Scientist: Our target is a KTSC domain-containing protein from Pseudomonadota, and the binder is a nanobody. Which sequences do we start from?

Colleague: These two, each numbered sequentially along its chain.

Target: MEMKLVNAGKLRAIGYDAGGRILRVEFDDRRLVEYAGVPSETWRRLSTAGSMWSFFRDNIEDEYAARRVK

Starting nanobody: QVQLVESGGGLVQPGGSLRLSCAASGFTDDDIIMAWFRQAPGKEREGVSWLTVSRGRTTYVDSVKDRFTISRHNANNTVYLQMNMLKPEDTAIYYCAARERGGGPGLEELYAYWGQGTQVTVSS

Computed backbone of the complex, before any changes:
């Protein structure tokens, strides 16, 4: 999946796989975490948010199952 | 510095109830996740419930859903775990834990602060 560098709060990079509905986040400490079942609309809102870090904390972090990839 | 102290464990009959408390000190804001974990004899430690403090969002593992309730008393900086309809399989050492935001709340390895644990024994 293609990753976009964002450097927003603790978010270093974000990417989305629409077919699998997987959001992938690289944090500023280089941890890589995937969130399952994320709707494409949530991805759109995150990717266009004025504060991506605030949007992530409020709408994603504790709303979807997370798996550490690296 | 952040410190977490659990209390409220004990021996209870099947079907009974207990309320665990976690007294937290040293936090400077509410941008944290607080959680309960448990470790049964001979088993790996597992998550039970977690609370995203600033959002008031509570989450439970399936095995305790509808029986356990996590809550927080803002005035006392205390997190509770109300455990109802207790079963022998709930027997474990229960740990309070805390972490900063940034990752999934169920990811145990991200919890930086841990209490010493409190024993819960469910036996007839």
């Amino acid at each position: 999946m293609e990753m976009k560098l964002v450097n927003a709060g603790k978010l270093r990079a974000i990417g989305y796989d629409a077919g699998g509905r997987i959001l992938r986040v690289e944090f500023d400490d280089r941890r890589l975490v995937e969130y399952a079942g994320v709707p494409s609309e949530t991805w759109r809102r995150l990717s266009t948010a004025g504060s991506m870090w605030s949007f992530f904390r409020d709408n994603i972090e504790d709303e979807y199952a997370a798996r550490r990839v690296k | 510095q952040v410190q977490l102290v659990e209390s409220g464990g004990g021996l209870v009959q099947p079907g009974g109830s207990l309320r665990l408390s976690c007294a937290a000190s040293g936090f400077t804001d509410d941008d944290i996740i607080m959680a309960w974990f448990r470790q049964a004899p001979g088993k790996e430690r597992e998550g039970v419930s977690w609370l995203t403090v600033s959002r008031g969002r509570t989450t439970y593992v399936d095995s305790v859903k509808d029986r356990f309730t996590i809550s927080r008393h803002n005035a006392n900086n205390t997190v509770y775990l109300q455990m109802n309809m207790l079963k022998p399989e709930d027997t474990a050492i229960y740990y309070c834990a805390a972490r900063e935001r940034g990752g999934g709340p169920g990811l145990e390895e991200l919890y930086a602060y841990w209490g010493q644990g409190t024993q819960v024994t469910v036996s007839s």

Scientist: Where does the nanobody sit in the model?

Colleague: On a surface with three kinds of ground. There is an acidic stretch, D58 and E61 to E63; a set of basic residues, R31, R57, R67 and R68; and a less polar strip including V33, Y35, Y64, A65 and A66. The binder's CDR1 and CDR2 loops face mostly the target's R57 and the acids, while CDR3 reaches across the rest. Structures and outcomes alike are computed: each mutation's effect is inferred from how a structure prediction model rates the interface, and nothing here is measured.

Scientist: Start in CDR3. The binder's L110 lies against the target's R31. Is L110->D an upgrade over the parent sequence for binding?

Colleague: No, it's a predicted downgrade, so the parent sequence stays. D110 does form a salt bridge with the target's R31, but the modelled pose shifts, and the binder's R55 loses its salt bridges with D62 and E63. The new charge pair probably doesn't repay those losses.

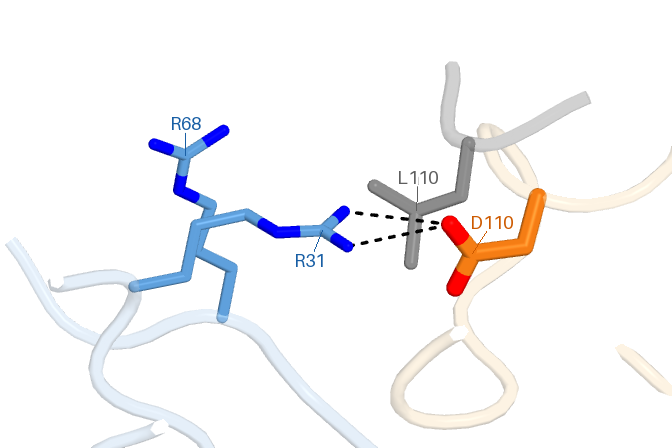
Close-up of L110->D, with the old side chain in gray, the new one in orange and the target's R31 and R68 in blue. The close-ups each come from a single predicted structure, whose polar contacts are dashed; the text counts only contacts that most of the models share.

Scientist: Next, G102->L, also in CDR3. G102 has no side chain, but its backbone hydrogen-bonds to the target's R31 and E61. After this mutation, is binding going down?

Colleague: Yes, far down in the predictions, and the parent sequence stands. The model finds no pose it trusts for this mutant, so there are no new contacts to read. A bulky leucine may simply not fit where glycine sits.

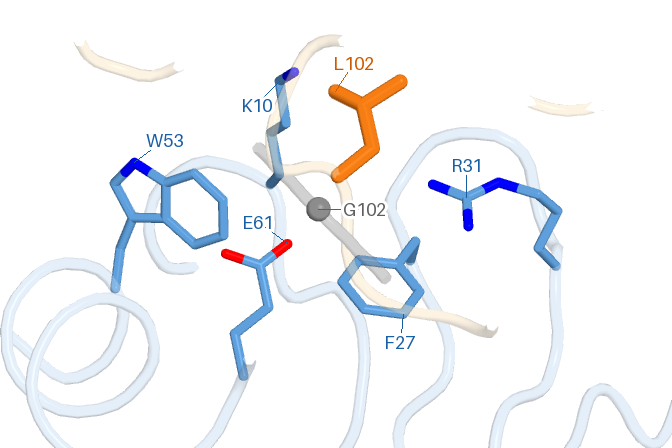
Close-up of G102->L, the mutant laid onto the parent sequence's pose, with the target's K10, F27, R31, W53 and E61.

Scientist: In CDR1, the binder's D31 makes a salt bridge with the target's R57. True or false: the D31->N mutant would outperform the parent sequence in binding?

Colleague: False; it is predicted to underperform by a wide margin, and it isn't carried forward. Again the model settles on no reliable pose. Asparagine is close to aspartate in size but has no charge, so the lost attraction to the target's R57 is the likely reason.

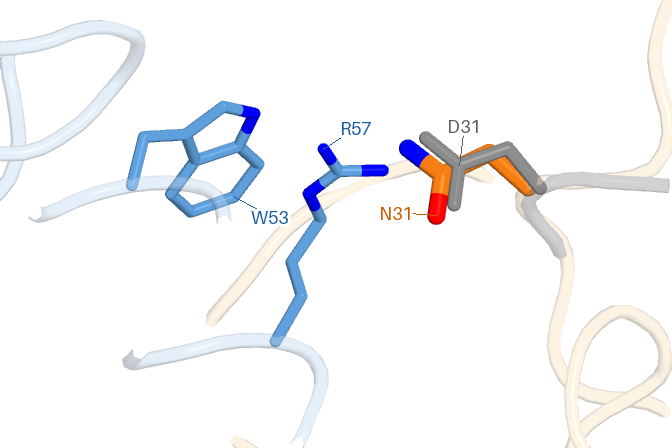
Close-up of D31->N, the mutant laid onto the parent sequence's pose, with the target's W53 and R57.

Scientist: Over to CDR2, where the binder's T52 hydrogen-bonds to the target's D62. Give me a call on T52->H: keep, cut, or indifferent?

Colleague: Cut; predicted binding worsens greatly, and T52 remains. The mutant has no dependable modelled pose, so the contacts can't explain the drop. Histidine is much larger than threonine, and crowding is one possibility.

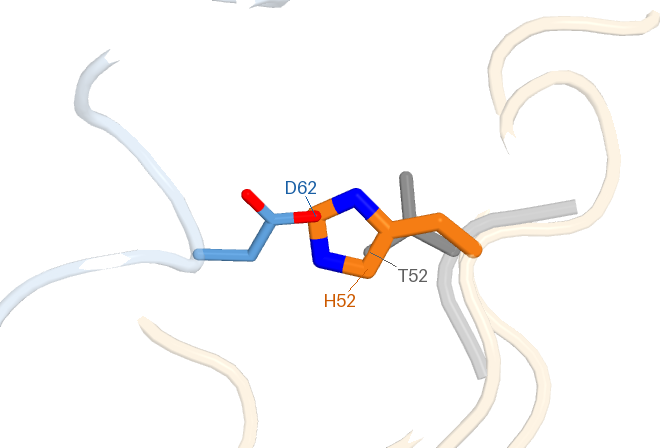
Close-up of T52->H, the mutant laid onto the parent sequence's pose, with the target's D62.

Scientist: Back to G102, with its backbone bonds to the target's R31 and E61. This time the mutation is G102->A, the smallest side chain that could be added. Does it tighten or loosen the complex in the model?

Colleague: It loosens it, and by a lot; the parent sequence is unchanged. Here too the model commits to no pose. If even one methyl group is too much, the spot probably needs glycine's small size or its flexibility.

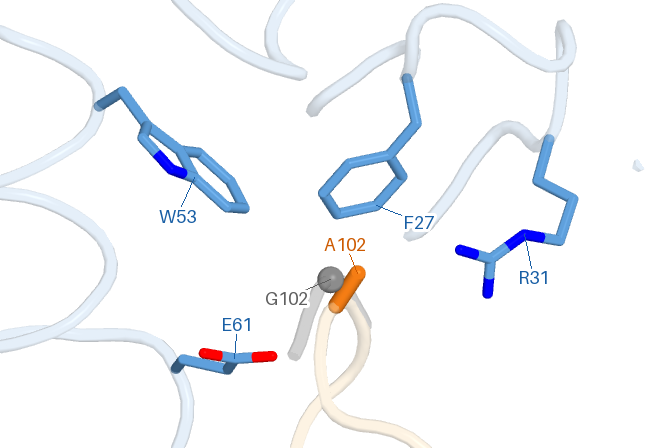
Close-up of G102->A with the target's F27, R31, W53 and E61.

Scientist: G106, further along CDR3, has no steady contact with the target. G106->N: keep or toss, binding-wise?

Colleague: Keep; binding is predicted to improve, and this mutant becomes the parent sequence. The N106 side chain hydrogen-bonds to the backbone of the target's A66, and the backbone of the binder's G103 gains a bond to Y35. A polar side chain probably suits this spot because it can pair with exposed backbone.

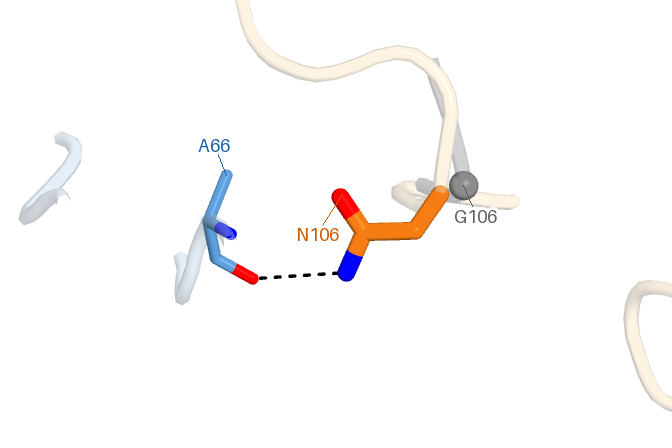
Close-up of G106->N with the target's A66.

Scientist: Beside it, the binder's P105 rests against the target's E61 and D62. Is P105->Y an upgrade over the parent sequence?

Colleague: Yes, a predicted upgrade, and it joins G106->N in the new parent sequence. Y105 still covers E61 and D62, extends to Y64, and adds a bond between its own backbone and that of E61. The binder's I33 also comes to rest on E61. The larger aromatic surface is a plausible reason.

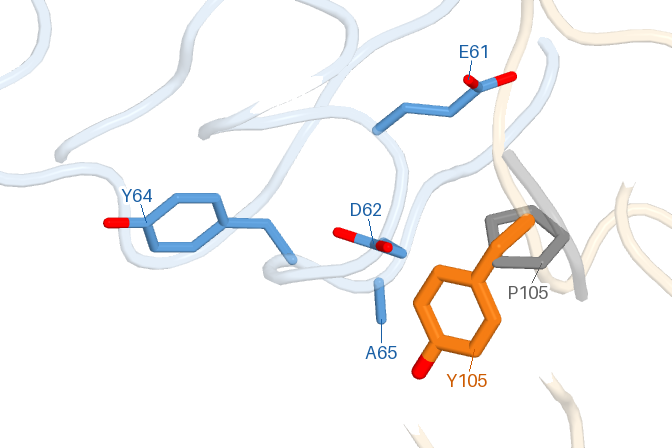
Close-up of P105->Y with the target's E61, D62, Y64 and A65.

Scientist: Now the binder's R55 in CDR2. It makes salt bridges with the target's D62 and E63, and its side chain hydrogen-bonds to the backbone of D58. After R55->P, is binding going down?

Colleague: Yes, it goes far down in the predictions, so R55 stays. The model offers no trustworthy pose. Proline has neither the charge nor the reach to answer those acids, which probably accounts for much of it.

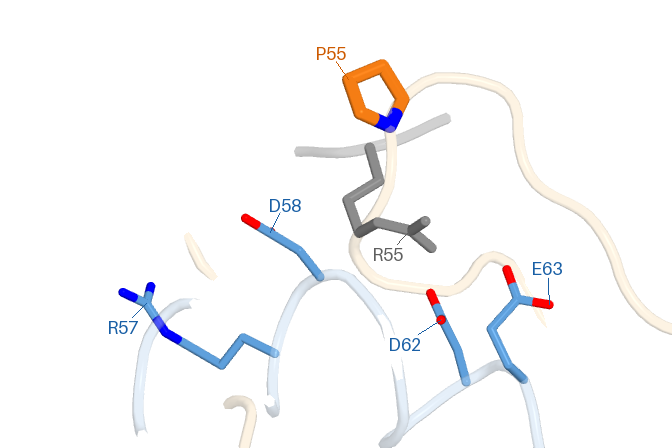
Close-up of R55->P, the mutant laid onto the parent sequence's pose, with the target's R57, D58, D62 and E63.

Scientist: N106 now bonds to the backbone of the target's A66. True or false: the N106->M mutant would outperform the parent sequence?

Colleague: False; it is predicted to underperform, and N106 is retained. M106 lies against A66 but can't replace the side-chain hydrogen bond. Backbone bonds from the neighboring G103 to Y35 and from Y105 to E61 disappear too. Losing polarity here is the likely cost.

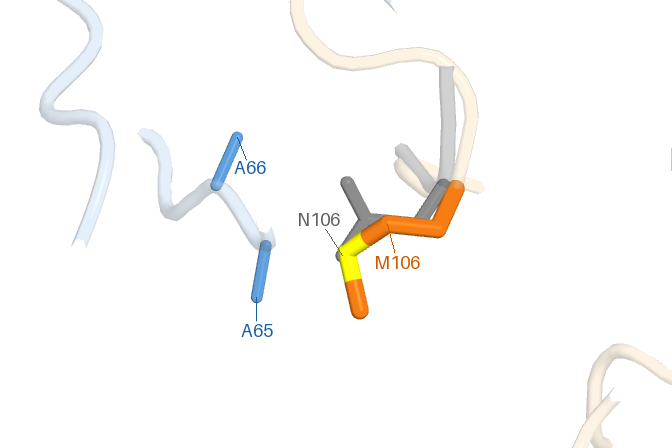
Close-up of N106->M with the target's A65 and A66.

Scientist: R55 again, with the same grip on the target's D58, D62 and E63. Give me a call on R55->W: keep, cut, or indifferent?

Colleague: Cut; predicted binding worsens greatly, and the parent sequence holds. W55 keeps some contact with D58, including a hydrogen bond, but the salt bridges with D62 and E63 are gone. The binder's R57 picks up a salt bridge with D62, evidently not enough. An aromatic ring seems a poor stand-in for positive charge here.

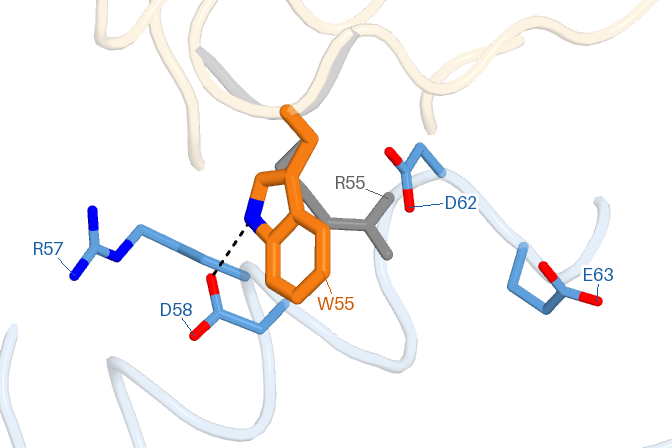
Close-up of R55->W with the target's R57, D58, D62 and E63.

Scientist: The binder's G103 offers only backbone, bonded to the target's Y35 and E61. In the model, does G103->A tighten or loosen the complex?

Colleague: It loosens it severely, and G103 stays. A103 touches the target's F27 instead, while the binder's R101 ends up near the target's R57, where like charges repel. G102 loses its backbone bond to R31, and I33 leaves E61. The likely reading is that there is little room for even a small side chain.

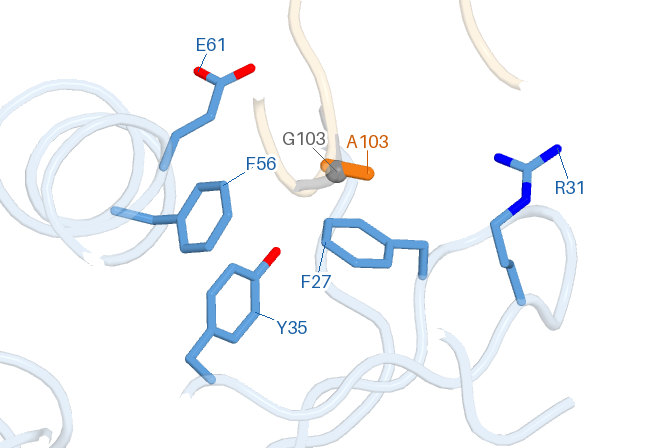
Close-up of G103->A with the target's F27, R31, Y35, F56 and E61.

Scientist: Return to the binder's L110, still lying against the target's R31. L110->F: keep or toss?

Colleague: Keep; binding is predicted to improve, and F110 enters the parent sequence alongside N106 and Y105. F110 covers both R31 and V33. Nearby, L107 reaches R68 and the backbone of E109 bonds to R31, though the backbone bonds from G102 to R31 and from Y105 to E61 are lost. The broader aromatic face probably helps on this mixed patch.

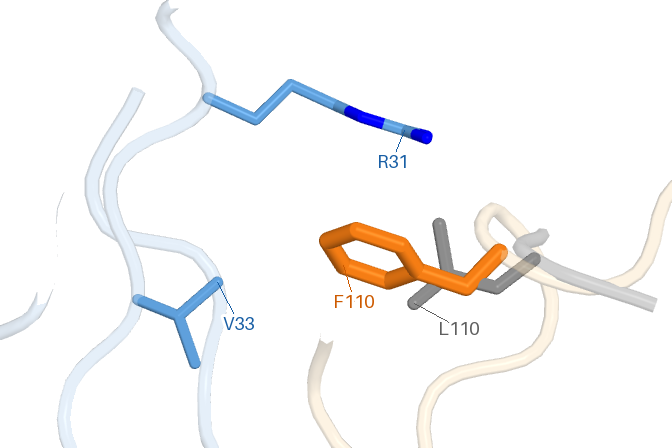
Close-up of L110->F with the target's R31 and V33.

Scientist: The binder's R101 looks busy: a salt bridge with the target's E61, a backbone bond to K10, a side-chain bond to the backbone of R57, and packing on W53. Is R101->Y an upgrade?

Colleague: No, it's a steep downgrade in the predictions, and R101 remains. Y101 rests on K10 and forms a hydrogen bond to D28, but the whole earlier set goes. The CDR2 arginines, R55 and R57, also lose part of their hold. Tyrosine lacks the positive charge that paired with E61, a probable part of the cost.

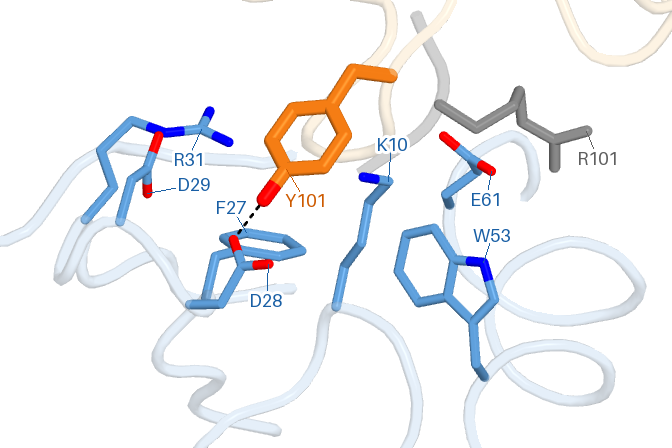
Close-up of R101->Y with the target's K10, F27, D28, D29, R31, W53 and E61.

Scientist: The binder's Y105 now touches the target's E61, D62, Y64 and A65. After Y105->W, is binding going down?

Colleague: Yes, it goes down in the predictions, so Y105 is kept. That is not obvious from the residue itself: W105 holds all four target residues and adds hydrogen bonds to the backbone of E61 and Y64. Around it, though, I33 leaves E61, N106 leaves A65 and L107 leaves V33. Perhaps the larger ring system displaces its neighbors.

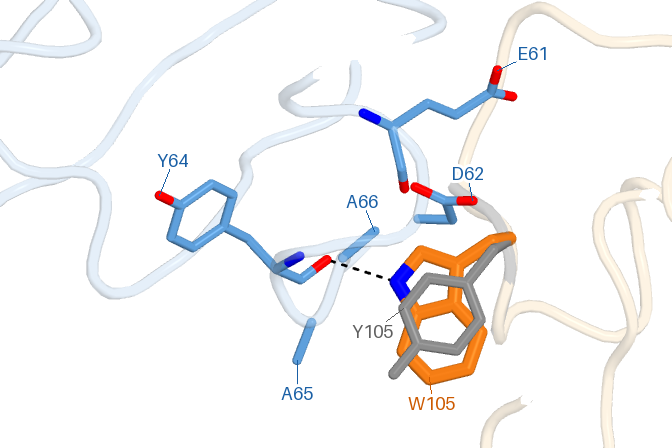
Close-up of Y105->W with the target's E61, D62, Y64, A65 and A66.

Scientist: G102 once more, its backbone now bonded to the target's E61 alone. True or false: the G102->P mutant would outperform the parent sequence?

Colleague: False; it is predicted to underperform badly, and the glycine stays. P102 touches K10, F27 and W53, but the backbone bond to E61 is lost, and so is the salt bridge between the binder's E100 and K10. The binder's R101 again sits close to the target's R57. Proline is bulkier and more rigid than glycine, which likely disturbs the loop.

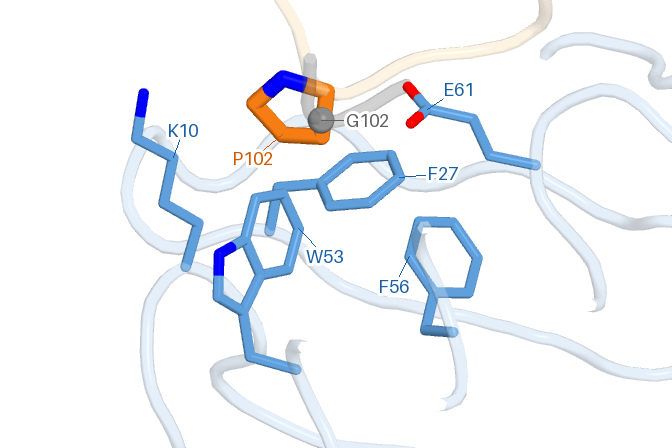
Close-up of G102->P with the target's K10, F27, W53, F56 and E61.

Scientist: Y105 covers those same four target residues, E61, D62, Y64 and A65. Give me a call on Y105->I: keep, cut, or indifferent?

Colleague: Cut; predicted binding worsens, and the parent sequence is unchanged. I105 still touches E61 and D62 but no longer reaches Y64 or A65. The smaller, non-aromatic side chain probably covers too little.

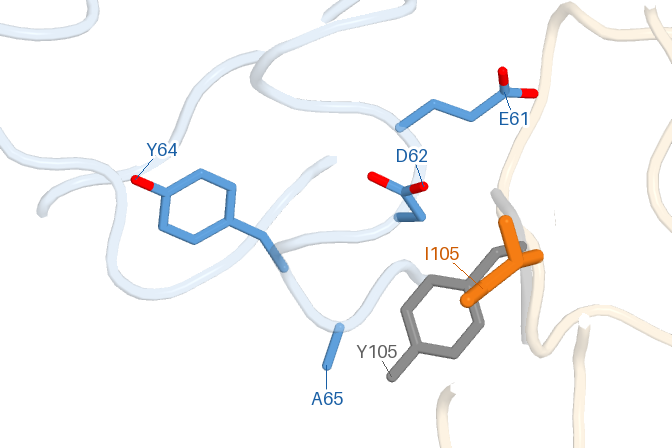
Close-up of Y105->I with the target's E61, D62, Y64 and A65.

Scientist: What about removing R55's side chain altogether, along with its contacts to the target's D58, D62 and E63? Does R55->G tighten or loosen the modelled complex?

Colleague: It loosens it greatly, and R55 stays. G55 has no steady contact with the target. With no side chain, it leaves the acids there unanswered, the simplest explanation.

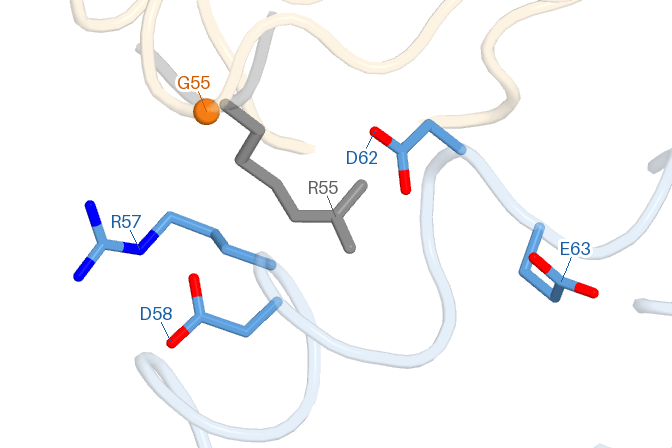
Close-up of R55->G with the target's R57, D58, D62 and E63.

Scientist: And R55->Y, which at least keeps a polar group facing D58, D62 and E63? Keep or toss?

Colleague: Toss; predicted binding worsens greatly, and the arginine is retained. Y55 hydrogen-bonds to D62 and to the backbone of the target's R57, yet both salt bridges are lost. The binder's own R57 gains one with D62 but gives up its bond to the backbone of D62 and its packing on E63. Polarity without charge appears insufficient.

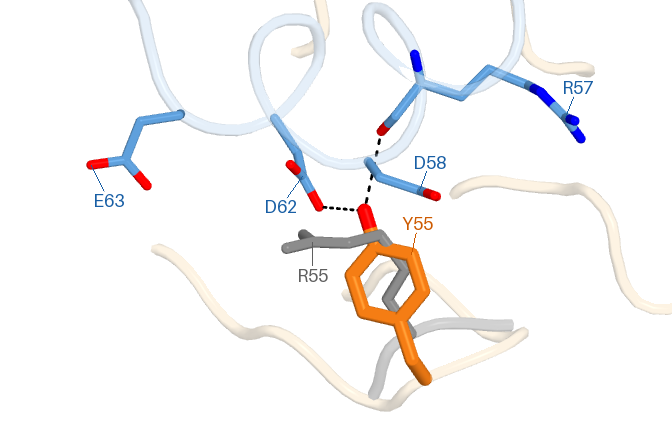
Close-up of R55->Y with the target's R57, D58, D62 and E63.

Scientist: The binder's F110 lies on the target's R31 and V33. Is F110->V an upgrade over the parent sequence?

Colleague: No, it's a large predicted downgrade, and F110 stays. V110 only grazes R31 and misses V33. G102 regains its backbone bond to R31, but E109 loses its own, and L107 lets go of R68. Valine is probably too small to cover this patch.

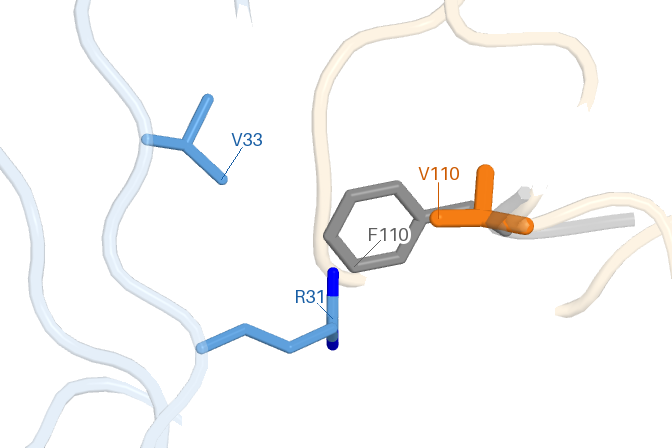
Close-up of F110->V with the target's R31 and V33.

Scientist: So which sequence is the overall best?

Colleague: The current parent sequence, which is the starting nanobody with P105->Y/G106->N/L110->F. It is predicted to be far better than the start, and its modelled interface is confident. Whether it really binds is unknown.

Final nanobody: QVQLVESGGGLVQPGGSLRLSCAASGFTDDDIIMAWFRQAPGKEREGVSWLTVSRGRTTYVDSVKDRFTISRHNANNTVYLQMNMLKPEDTAIYYCAARERGGGYNLEEFYAYWGQGTQVTVSS

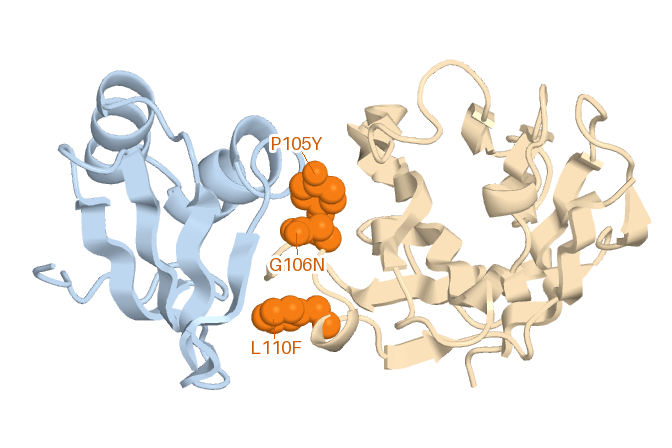
The whole final complex, with the target in pale blue, the binder in pale orange and the side chains that differ from the start as orange spheres.

Scientist: What does this target want from a binder, then?

Colleague: First, charges that match. The predictions favor arginine at binder position 55, facing the target's D58, D62 and E63: proline, tryptophan, glycine and tyrosine all fall far short there. They also favor arginine at 101, near the target's E61, over tyrosine, and aspartate at 31, facing the target's R57, over its uncharged look-alike. R57, R99 and E100 in the binder make salt bridges as well, but no mutation tests them.

Scientist: And the glycines?

Colleague: The predictions favor leaving G102 and G103 bare, with their backbones close to the target. Alanine fails badly at both, as do leucine and proline at 102. T52 also looks best left alone, though histidine is the only alternative tried and its failure is unexplained.

Scientist: That leaves the end of CDR3.

Colleague: There, side chains fitted to the surface are favored. At 105, tyrosine is predicted to beat proline, tryptophan and isoleucine, so an aromatic ring seems to help only at the right size. At 106, asparagine, which can bond to the backbone of the target's A66, is favored over glycine and methionine. At 110, phenylalanine over R31 and V33 is favored over leucine, and valine falls far short, probably for lack of size. Aspartate there, tried only in the starting nanobody, does worse than leucine despite its salt bridge with R31.

Scientist: So what should a designer avoid?

Colleague: Going by the predictions, avoid giving up the binder charges that face the target's acids and its R57, adding bulk at the two glycines, and judging a mutation by its own new contacts alone. Several mutants gain a bond at the changed residue while their neighbors lose hold, and are still predicted to bind worse.